Nanobody binding to a DUF493 domain protein

The starting design is a 124-residue nanobody that sits against a helical face and the C-terminal end of its target, a DUF493 domain-containing protein from Desulfovibrionaceae. All structures and binding effects here are model predictions, and experiments might show otherwise.

Target sequence: MDESINKFKRVLEEHHEWPCEYTFKFIVPSKSLDELKSLLEGIAHSEKDSKTGKYTSVTATVTADCSDFILNFYQKAATIEGLISL

Starting nanobody: QVQLQESGGGLVQPGGSLRLSCAASGFTSMFTALSWVRQAPGEGREWVSGILNIGGYTDYADSVKGRFTIARDNVKNTLYLLMDSLKSDDTAVYYCAKNNDVTLRPTDGEVDSWGQGTQVTVSS

Structure prediction before any mutation:
């Protein structure tokens, strides 16, 4: 088990009751935006392009039933090339 | 290797305000935390505030709650400390600190990288 993942799970449990509204924020290279949008299929989100157009900022709010849902989502997003979780 | 450089310190009157900046360079992982830690003359280091790299979670020492605000600009990779209602007790060298876990309130031994510090002096 990754010690950092377990520590972040503890942070989530300390700050939330379940279910909760959780807001994901990502920065993604514009070329990878479609891959992120596939992960967010069915999830309302907003997008803001960078000044240069090289990356896009994405904000998505979900109802998260448990901390593992949030952790799994971050793990899936992290597979997208060049994506930064905020 | 993360490099940290503080700026924005100075001399200010009681009740005044300052904004500290910490420029970070180098690699950081998703599960990192940034902190401000201060050291007054002749005293040990005192944790002031921390922020996680993801999720927007912050925490503050009781001595600064309501007066200080920690913020991060992840595009610029810059950490800020906005200090309002400054008191003489806030006089210290302020350090930016980073740890490679999600500990908001790290001990000195948990810190991976320290900046060189910036002096804040609140005149009495």
């Amino acid at each position: 088990m990754d010690e950092s993942i377990n520590k972040f799970k503890r942070v989530l449990e300390e700050h939330h009751e379940w279910p909760c509204e959780y807001t994901f924020k990502f920065i993604v290279p514009s070329k990878s935006l479609d891959e992120l949008k596939s992960l967010l299929e069915g999830i309302a989100h907003s997008e803001k392009d960078s000044k240069t157009g090289k990356y896009t900022s994405v904000t998505a709010t979900v109802t998260a039933d448990c901390s593992d849902f949030i952790l799994n989502f971050y793990q899936k997003a992290a597979t997208i090339e060049g994506l930064i979780s905020l | 290797q993360v490099q940290l450089q503080e700026s924005g310190g100075g001399l200010v009157q009681p009740g005044g305000s300052l904004r500290l900046s910490c420029a970070a360079s180098g690699f950081t992982s998703m599960f990192t935390a940034l902190s401000w830690v201060r050291q007054a003359p002749g005293e040990g280091r005192e944790w002031v505030s921390g922020i996680l790299n993801i999720g927007g979670y912050t925490d503050y020492a009781d001595s600064v709650k309501g007066r200080f605000t920690i913020a991060r600009d992840n595009v610029k990779n810059t950490l800020y400390l906005l200090m309002d209602s400054l008191k003489s007790d806030d006089t210290a060298v302020y350090y930016c600190a980073k740890n490679n876990d999600v500990t908001l309130r790290p001990t000195d031994g948990e810190v991976d990288s320290w900046g060189q510090g910036t002096q804040v002096t609140v005149s009495s």

Numbering is sequential along each chain, with no antibody scheme. In the binder's CDR1 loop, Met30 touches target Tyr74 and Ser85, while Phe31 meets target Ser4, Ile5 and Phe8. In CDR2, Leu52, Ile54 and Tyr57 gather around target Phe8, and Gly55 forms a backbone hydrogen bond with target Leu86. In CDR3, Asp101 and Val102 lie against target Lys7. Each mutant is made from, and compared with, the incumbent, meaning the best design so far.

1. Q: Is Y57N predicted to help or hurt binding? A: It hurts greatly. Binder Tyr57 lies against target Phe8, Val11, Leu12 and His15 and hydrogen-bonds to His16. Asparagine is probably too short and polar to cover this largely hydrophobic stretch of helix, though the mutant has no reliable pose to inspect.

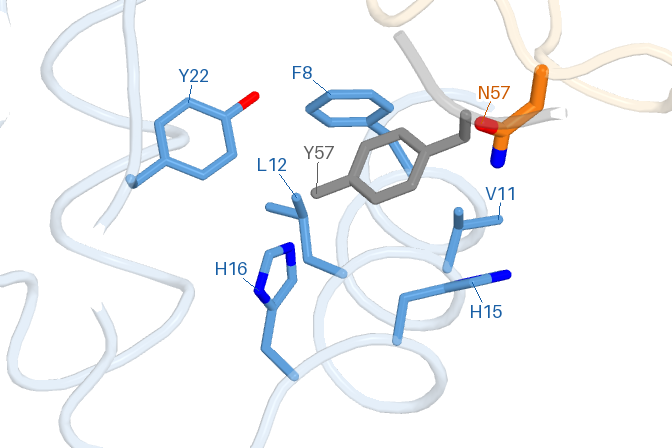
Y57N near target Phe8, Val11, Leu12, His15 and His16, with the old side chain gray, the new one orange and target residues blue. Only one of the repeated predictions is pictured each time, with dashes for its possible hydrogen bonds; the text goes by what most predictions agree on, which may be fewer bonds.

2. Q: Which is predicted to bind more tightly, the Y57T, V102I mutant or the incumbent? A: The incumbent, by far. Threonine removes the binder's ring at 57, while isoleucine adds bulk where Val102 meets target Lys7 and Phe8. The mutant cannot be placed with confidence, and the two effects cannot be separated.

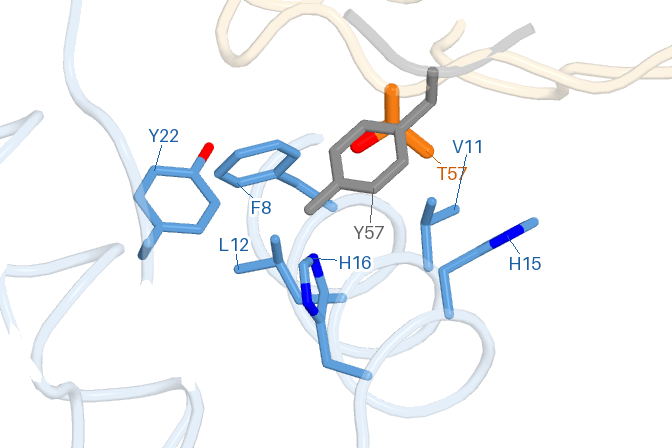
Y57T beside target Phe8, Val11, Leu12, His15 and His16.

3. Q: What happens to predicted binding with N53L? A: It increases, and this mutant becomes the incumbent. Binder Asn53 only grazes target Ser85 and Leu86, and leucine only grazes Leu86. Elsewhere, binder Val102 gains target Ser4, while binder Leu52 and Tyr57 lose target Val11 and Phe8, respectively. These shifts do not clearly explain the gain.

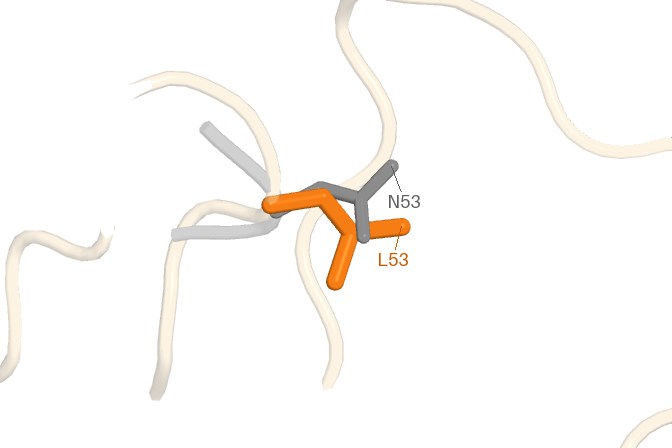
N53L, with no target residue close enough to draw.

4. Q: If the binder carried Y57W, would predicted binding strengthen? A: No, it would weaken sharply, leaving no dependable pose. Tryptophan is aromatic too, but its larger ring system may not fit where binder Tyr57 meets target Val11, Leu12 and His15, and it has no hydroxyl to offer target His16.

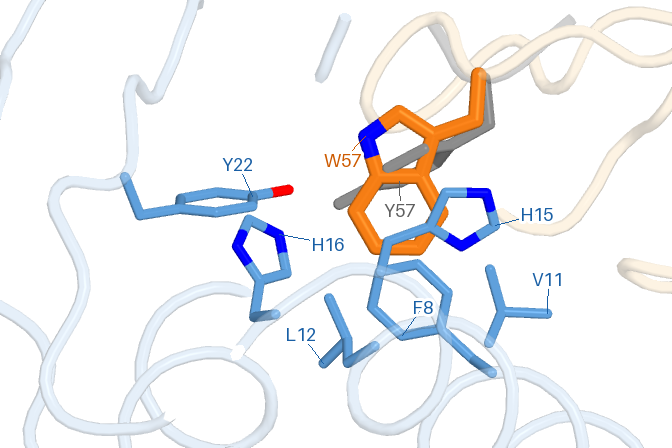
Y57W with target Phe8, Val11, Leu12, His15 and His16.

5. Q: Does G55F help or hurt modelled binding? A: It hurts badly. Binder Gly55 comes close enough to target Leu86 for their backbones to hydrogen-bond. The mutant's placement is uncertain, but a side chain may crowd this approach or disfavor a loop shape that glycine adopts easily.

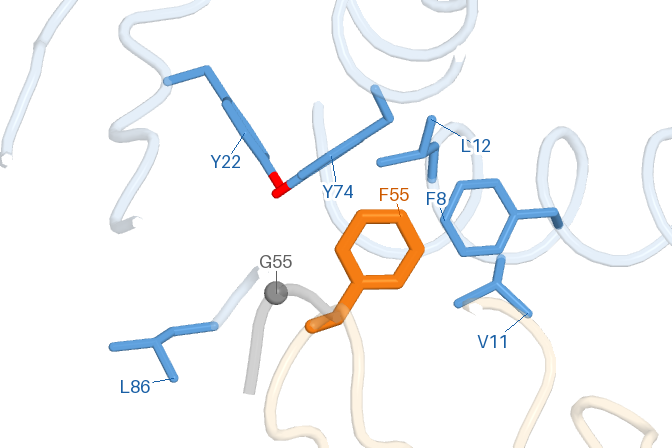
G55F among target Phe8, Tyr22, Tyr74 and Leu86.

6. Q: Between the Y57G mutant and the incumbent, which is expected to bind more tightly? A: The incumbent, by a wide margin. Glycine removes the whole side chain that covered target Val11, Leu12 and His15 and bonded to His16. That loss plausibly explains why no convincing pose emerges.

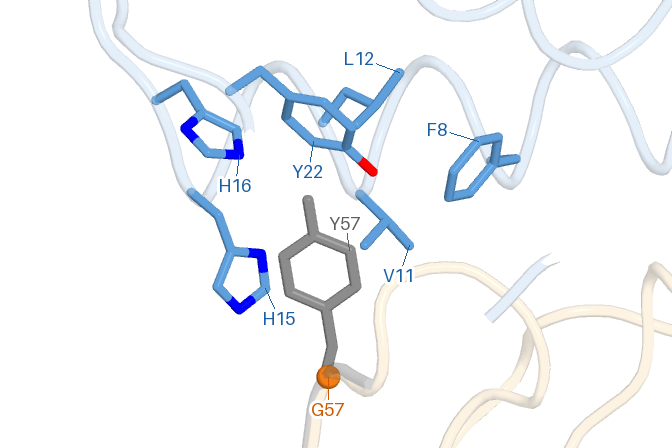
Y57G laid onto the earlier design's pose, near target Val11, Leu12, His15 and His16.

7. Q: Suppose Y57N and D101Y are introduced together: what happens to computed binding? A: It falls steeply, and the pose is unresolved. Tyrosine cannot keep the salt bridge from binder Asp101 to target Lys7, and may lose the hydrogen bond to target Ser4. However, Y57N alone is already very damaging, so the cost of D101Y is unknown.

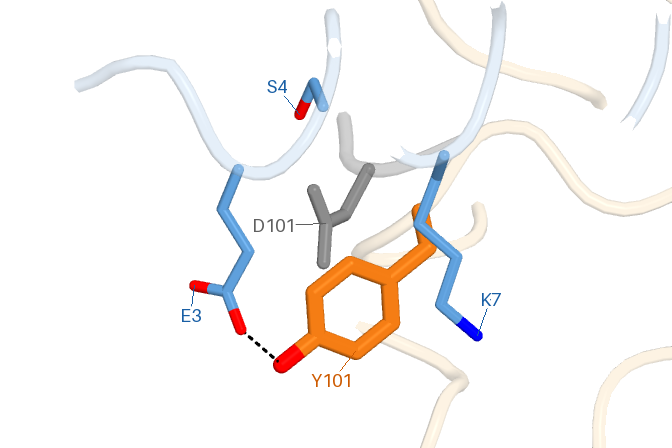
D101Y beside target Glu3, Ser4 and Lys7.

8. Q: Would Y57M make predicted binding stronger? A: No, it would weaken instead. Flexible, nonpolar methionine covers target Phe8, Val11, Leu12 and His15, and binder Thr58 gains a backbone hydrogen bond to His15. The bond to target His16 disappears, however, suggesting that hydrophobic coverage replaces only part of what tyrosine supplies.

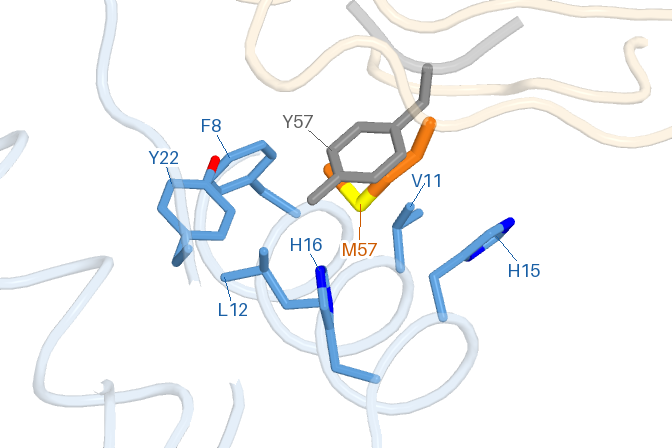
Y57M alongside target Phe8, Val11, Leu12, His15 and His16.

9. Q: Is V102W expected to help or hurt binding? A: It hurts severely. Binder Val102 nestles against Ser4, Lys7 and Phe8 on the target helix. Tryptophan is probably too large for that space, although no trustworthy pose is available to confirm a clash.

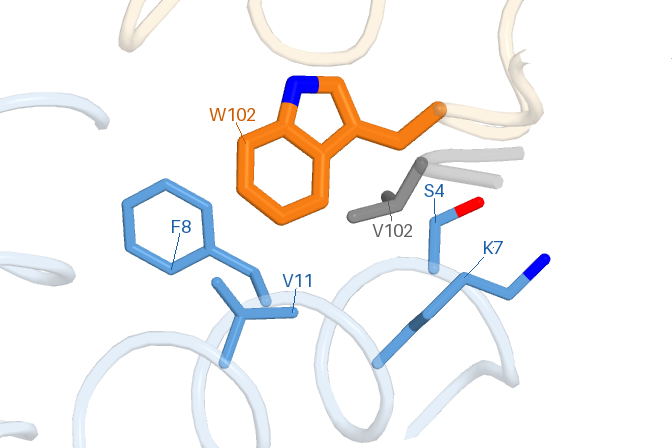
V102W near target Ser4, Lys7, Phe8 and Val11.

10. Q: Which has the tighter modelled binding, the I54A mutant or the incumbent? A: The incumbent, by a long way. Binder Ile54 spans target Phe8, Tyr74 and Ser85. Alanine's lone methyl group likely leaves the two aromatic rings poorly covered, and the mutant finds no well-defined pose.

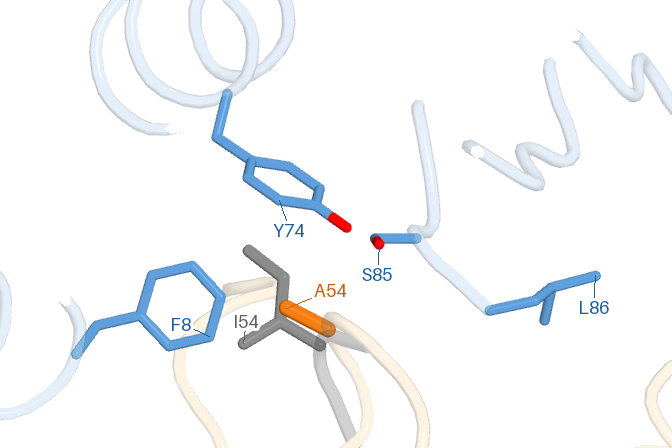
I54A with target Phe8, Tyr74, Ser85 and Leu86.

11. Q: How does predicted binding respond to I54L? A: It decreases. Leucine keeps target Phe8, Tyr74 and Ser85 and adds Leu86, while binder Leu52 and Tyr57 regain target Val11 and Phe8, respectively. The contacts do not explain the decline, a reminder that touching more residues need not mean fitting better.

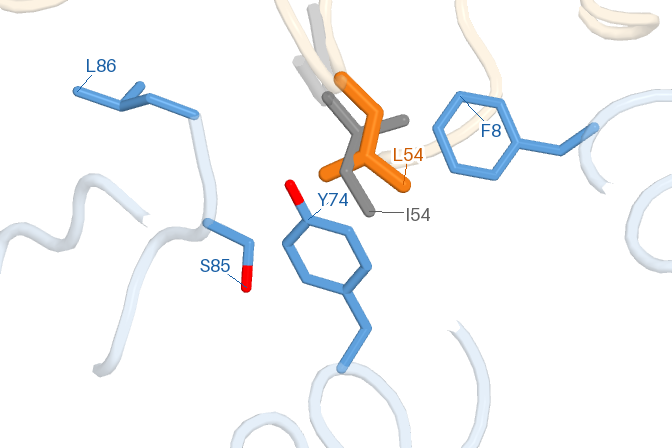
I54L beside target Phe8, Tyr74, Ser85 and Leu86.

12. Q: If the binder carried F31W and N100D, would computed binding strengthen? A: Yes, and both replacements join N53L in the incumbent. Binder Trp31 meets target Ser4, Ile5 and Phe8 as phenylalanine did, perhaps covering them more fully. Binder position 100 only brushes Ser4 before and after, and binder Tyr57 regains Phe8. Neither replacement can be credited alone.

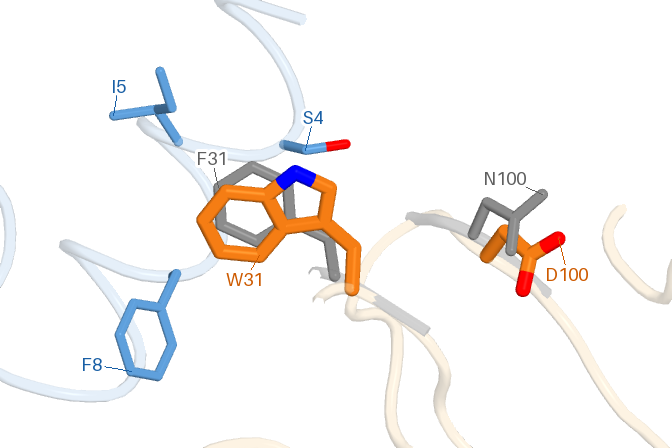
F31W and N100D with target Ser4, Ile5 and Phe8.

13. Q: Does V102H help or hurt predicted binding? A: It hurts. Histidine keeps target Ser4 and Phe8 but loses Lys7, and binder Leu52 leaves Phe8. New contacts from binder Ile54 to target Leu86 and a backbone hydrogen bond from binder Asp101 to Lys7 do not compensate. A compact, nonpolar side chain seems to suit this spot better.

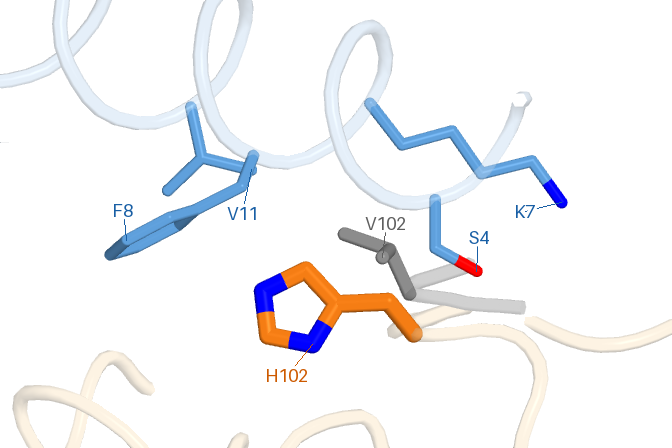
V102H alongside target Ser4, Lys7, Phe8 and Val11.

14. Q: Which is computed to bind more tightly, the I54V mutant or the incumbent? A: Neither; they look equivalent, so the incumbent stays. Valine keeps target Phe8 and Tyr74 and trades Ser85 for Leu86, while binder Met30 picks up Tyr74 and Ser85. Valine branches near the backbone as isoleucine does, which may preserve the fit.

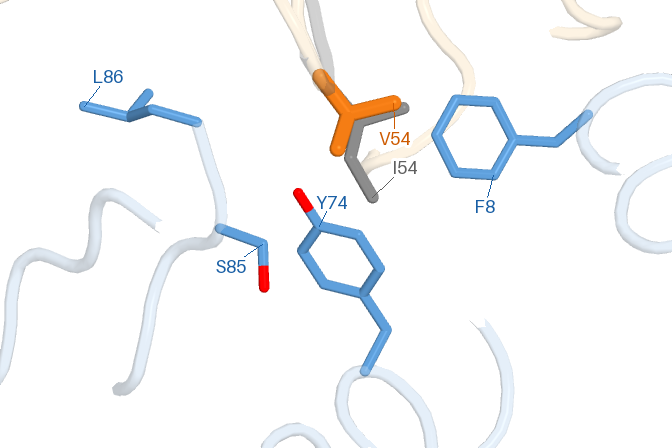
I54V near target Phe8, Tyr74, Ser85 and Leu86.

15. Q: What happens to modelled binding when Y57I is introduced? A: It decreases. Isoleucine touches target Val11, His15 and His16, but loses Phe8, Leu12 and the hydrogen bond to His16. A short, branched side chain apparently cannot match tyrosine's reach along the helix or its polar tip.

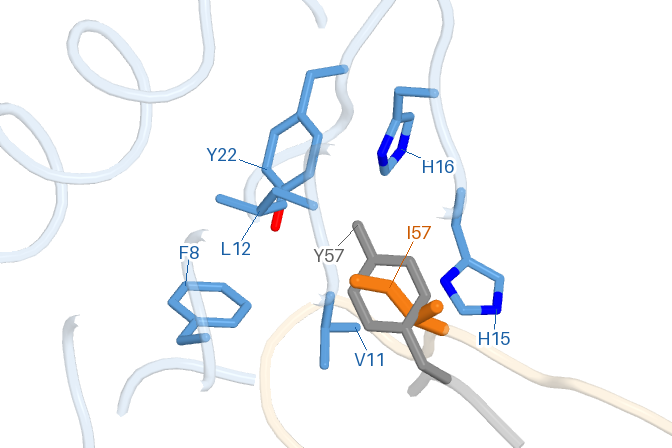
Y57I beside target Phe8, Val11, Leu12, His15 and His16.

16. Q: Would G55D be expected to strengthen binding? A: No, it would weaken it greatly. Binder Asp55 touches target Phe8, but the backbone bond to target Leu86 is gone. Binder Leu52 and Tyr57 lose contacts on the target's first helix, while binder Met30 and Ile54 gain some elsewhere. A charged side chain in these nonpolar surroundings may displace the loop.

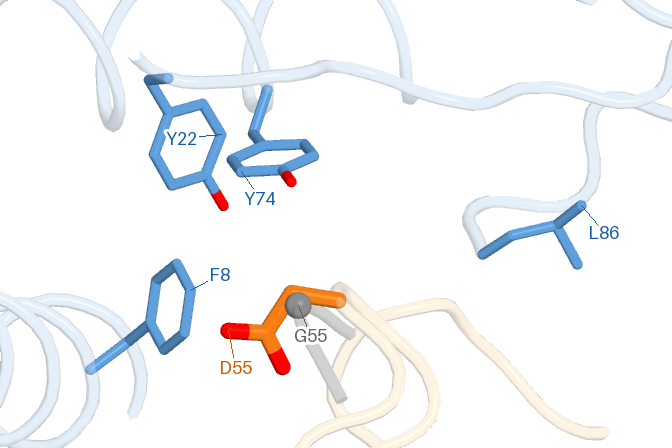
G55D among target Phe8, Tyr22, Tyr74 and Leu86.

17. Q: Do G55A and Y57H together help or hurt computed binding? A: They hurt greatly, and no reliable pose results. Alanine adds a methyl where the binder's backbone meets target Leu86, and histidine may be too short to bond with target His16. Either or both could be responsible.

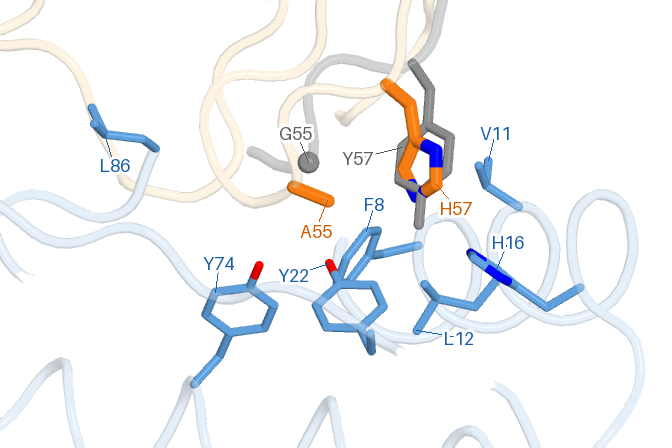
G55A and Y57H with target Phe8, Val11, His16, Tyr74 and Leu86.

18. Q: Which is predicted to bind more tightly, the W31F, Y57F mutant or the incumbent? A: The incumbent, by far. Both phenylalanines keep their predecessors' packing partners, and binder Met30 gains target Tyr74, but the hydrogen bond to target His16 vanishes. This suggests that the hydroxyl of binder Tyr57 matters, though the smaller ring at 31 may share the blame.

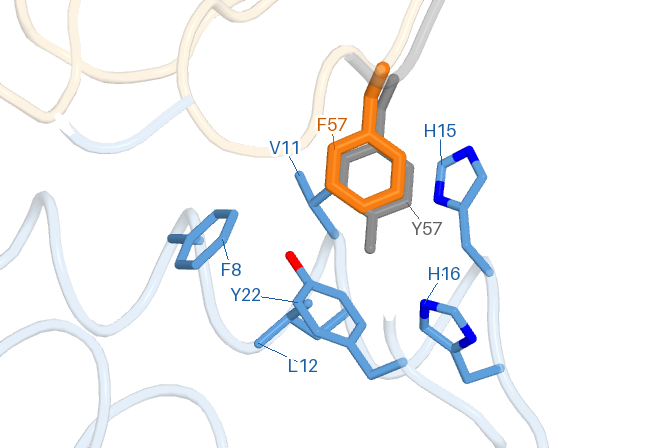
Y57F near target Phe8, Val11, Leu12, His15 and His16.

19. Q: Suppose I54Y is introduced: what happens to predicted binding? A: It increases greatly, and this mutant becomes the incumbent. Tyrosine keeps target Phe8, Tyr74 and Ser85, while binder Met30 gains target Phe8, Tyr74 and Gln75. Binder Tyr57 loses Phe8, and binder Gly55 and Asn74 lose their backbone bond and packing, respectively, with target Leu86. A ring set against the target's aromatic pair may outweigh these losses.

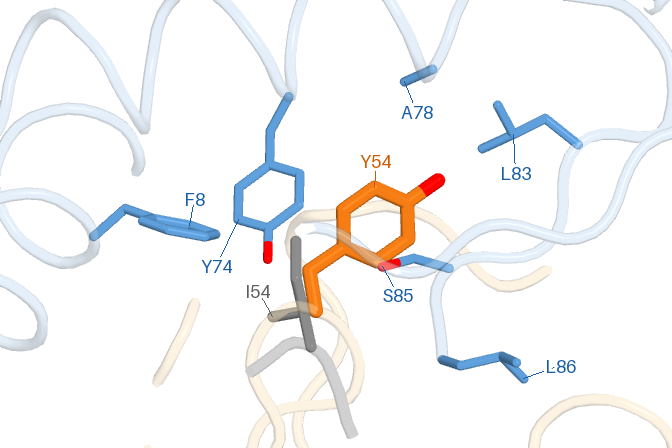
I54Y among target Phe8, Tyr74, Ala78, Leu83, Ser85 and Leu86.

The best design overall carries F31W, N53L, I54Y and N100D. It is predicted to bind far better than the starting nanobody, and its interface is modelled with confidence.

Final nanobody: QVQLQESGGGLVQPGGSLRLSCAASGFTSMWTALSWVRQAPGEGREWVSGILLYGGYTDYADSVKGRFTIARDNVKNTLYLLMDSLKSDDTAVYYCAKNDDVTLRPTDGEVDSWGQGTQVTVSS

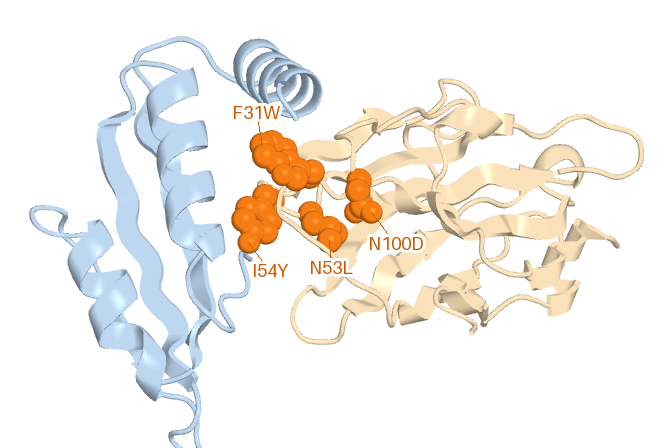
The final complex, with the target pale blue, the binder pale orange and the side chains that differ from the start as orange spheres.

Against this target, the predictions favor surrounding its Phe8 with nonpolar and aromatic side chains, supplied by binder Met30, Trp31, Leu52, Tyr54 and Val102. At binder position 54, tyrosine does best, valine matches isoleucine, and leucine and especially alanine fall short. Binder position 57 favors tyrosine over every alternative tried: in the final model it covers target Val11, Leu12 and His15 and hydrogen-bonds to target His16 and Tyr22.

Around this core, binder Asp101 forms a salt bridge and Thr103 a hydrogen bond with target Lys7, while framework Arg72 and Asn74 bond to the backbone of the target's last two residues, though none of these was tested alone. The predictions also favor binder Leu53, for unclear reasons, and Trp31 with Asp100 as a pair. They argue against replacing binder Tyr57, putting a bulky or charged side chain in place of Gly55, or exchanging compact Val102 for a ring.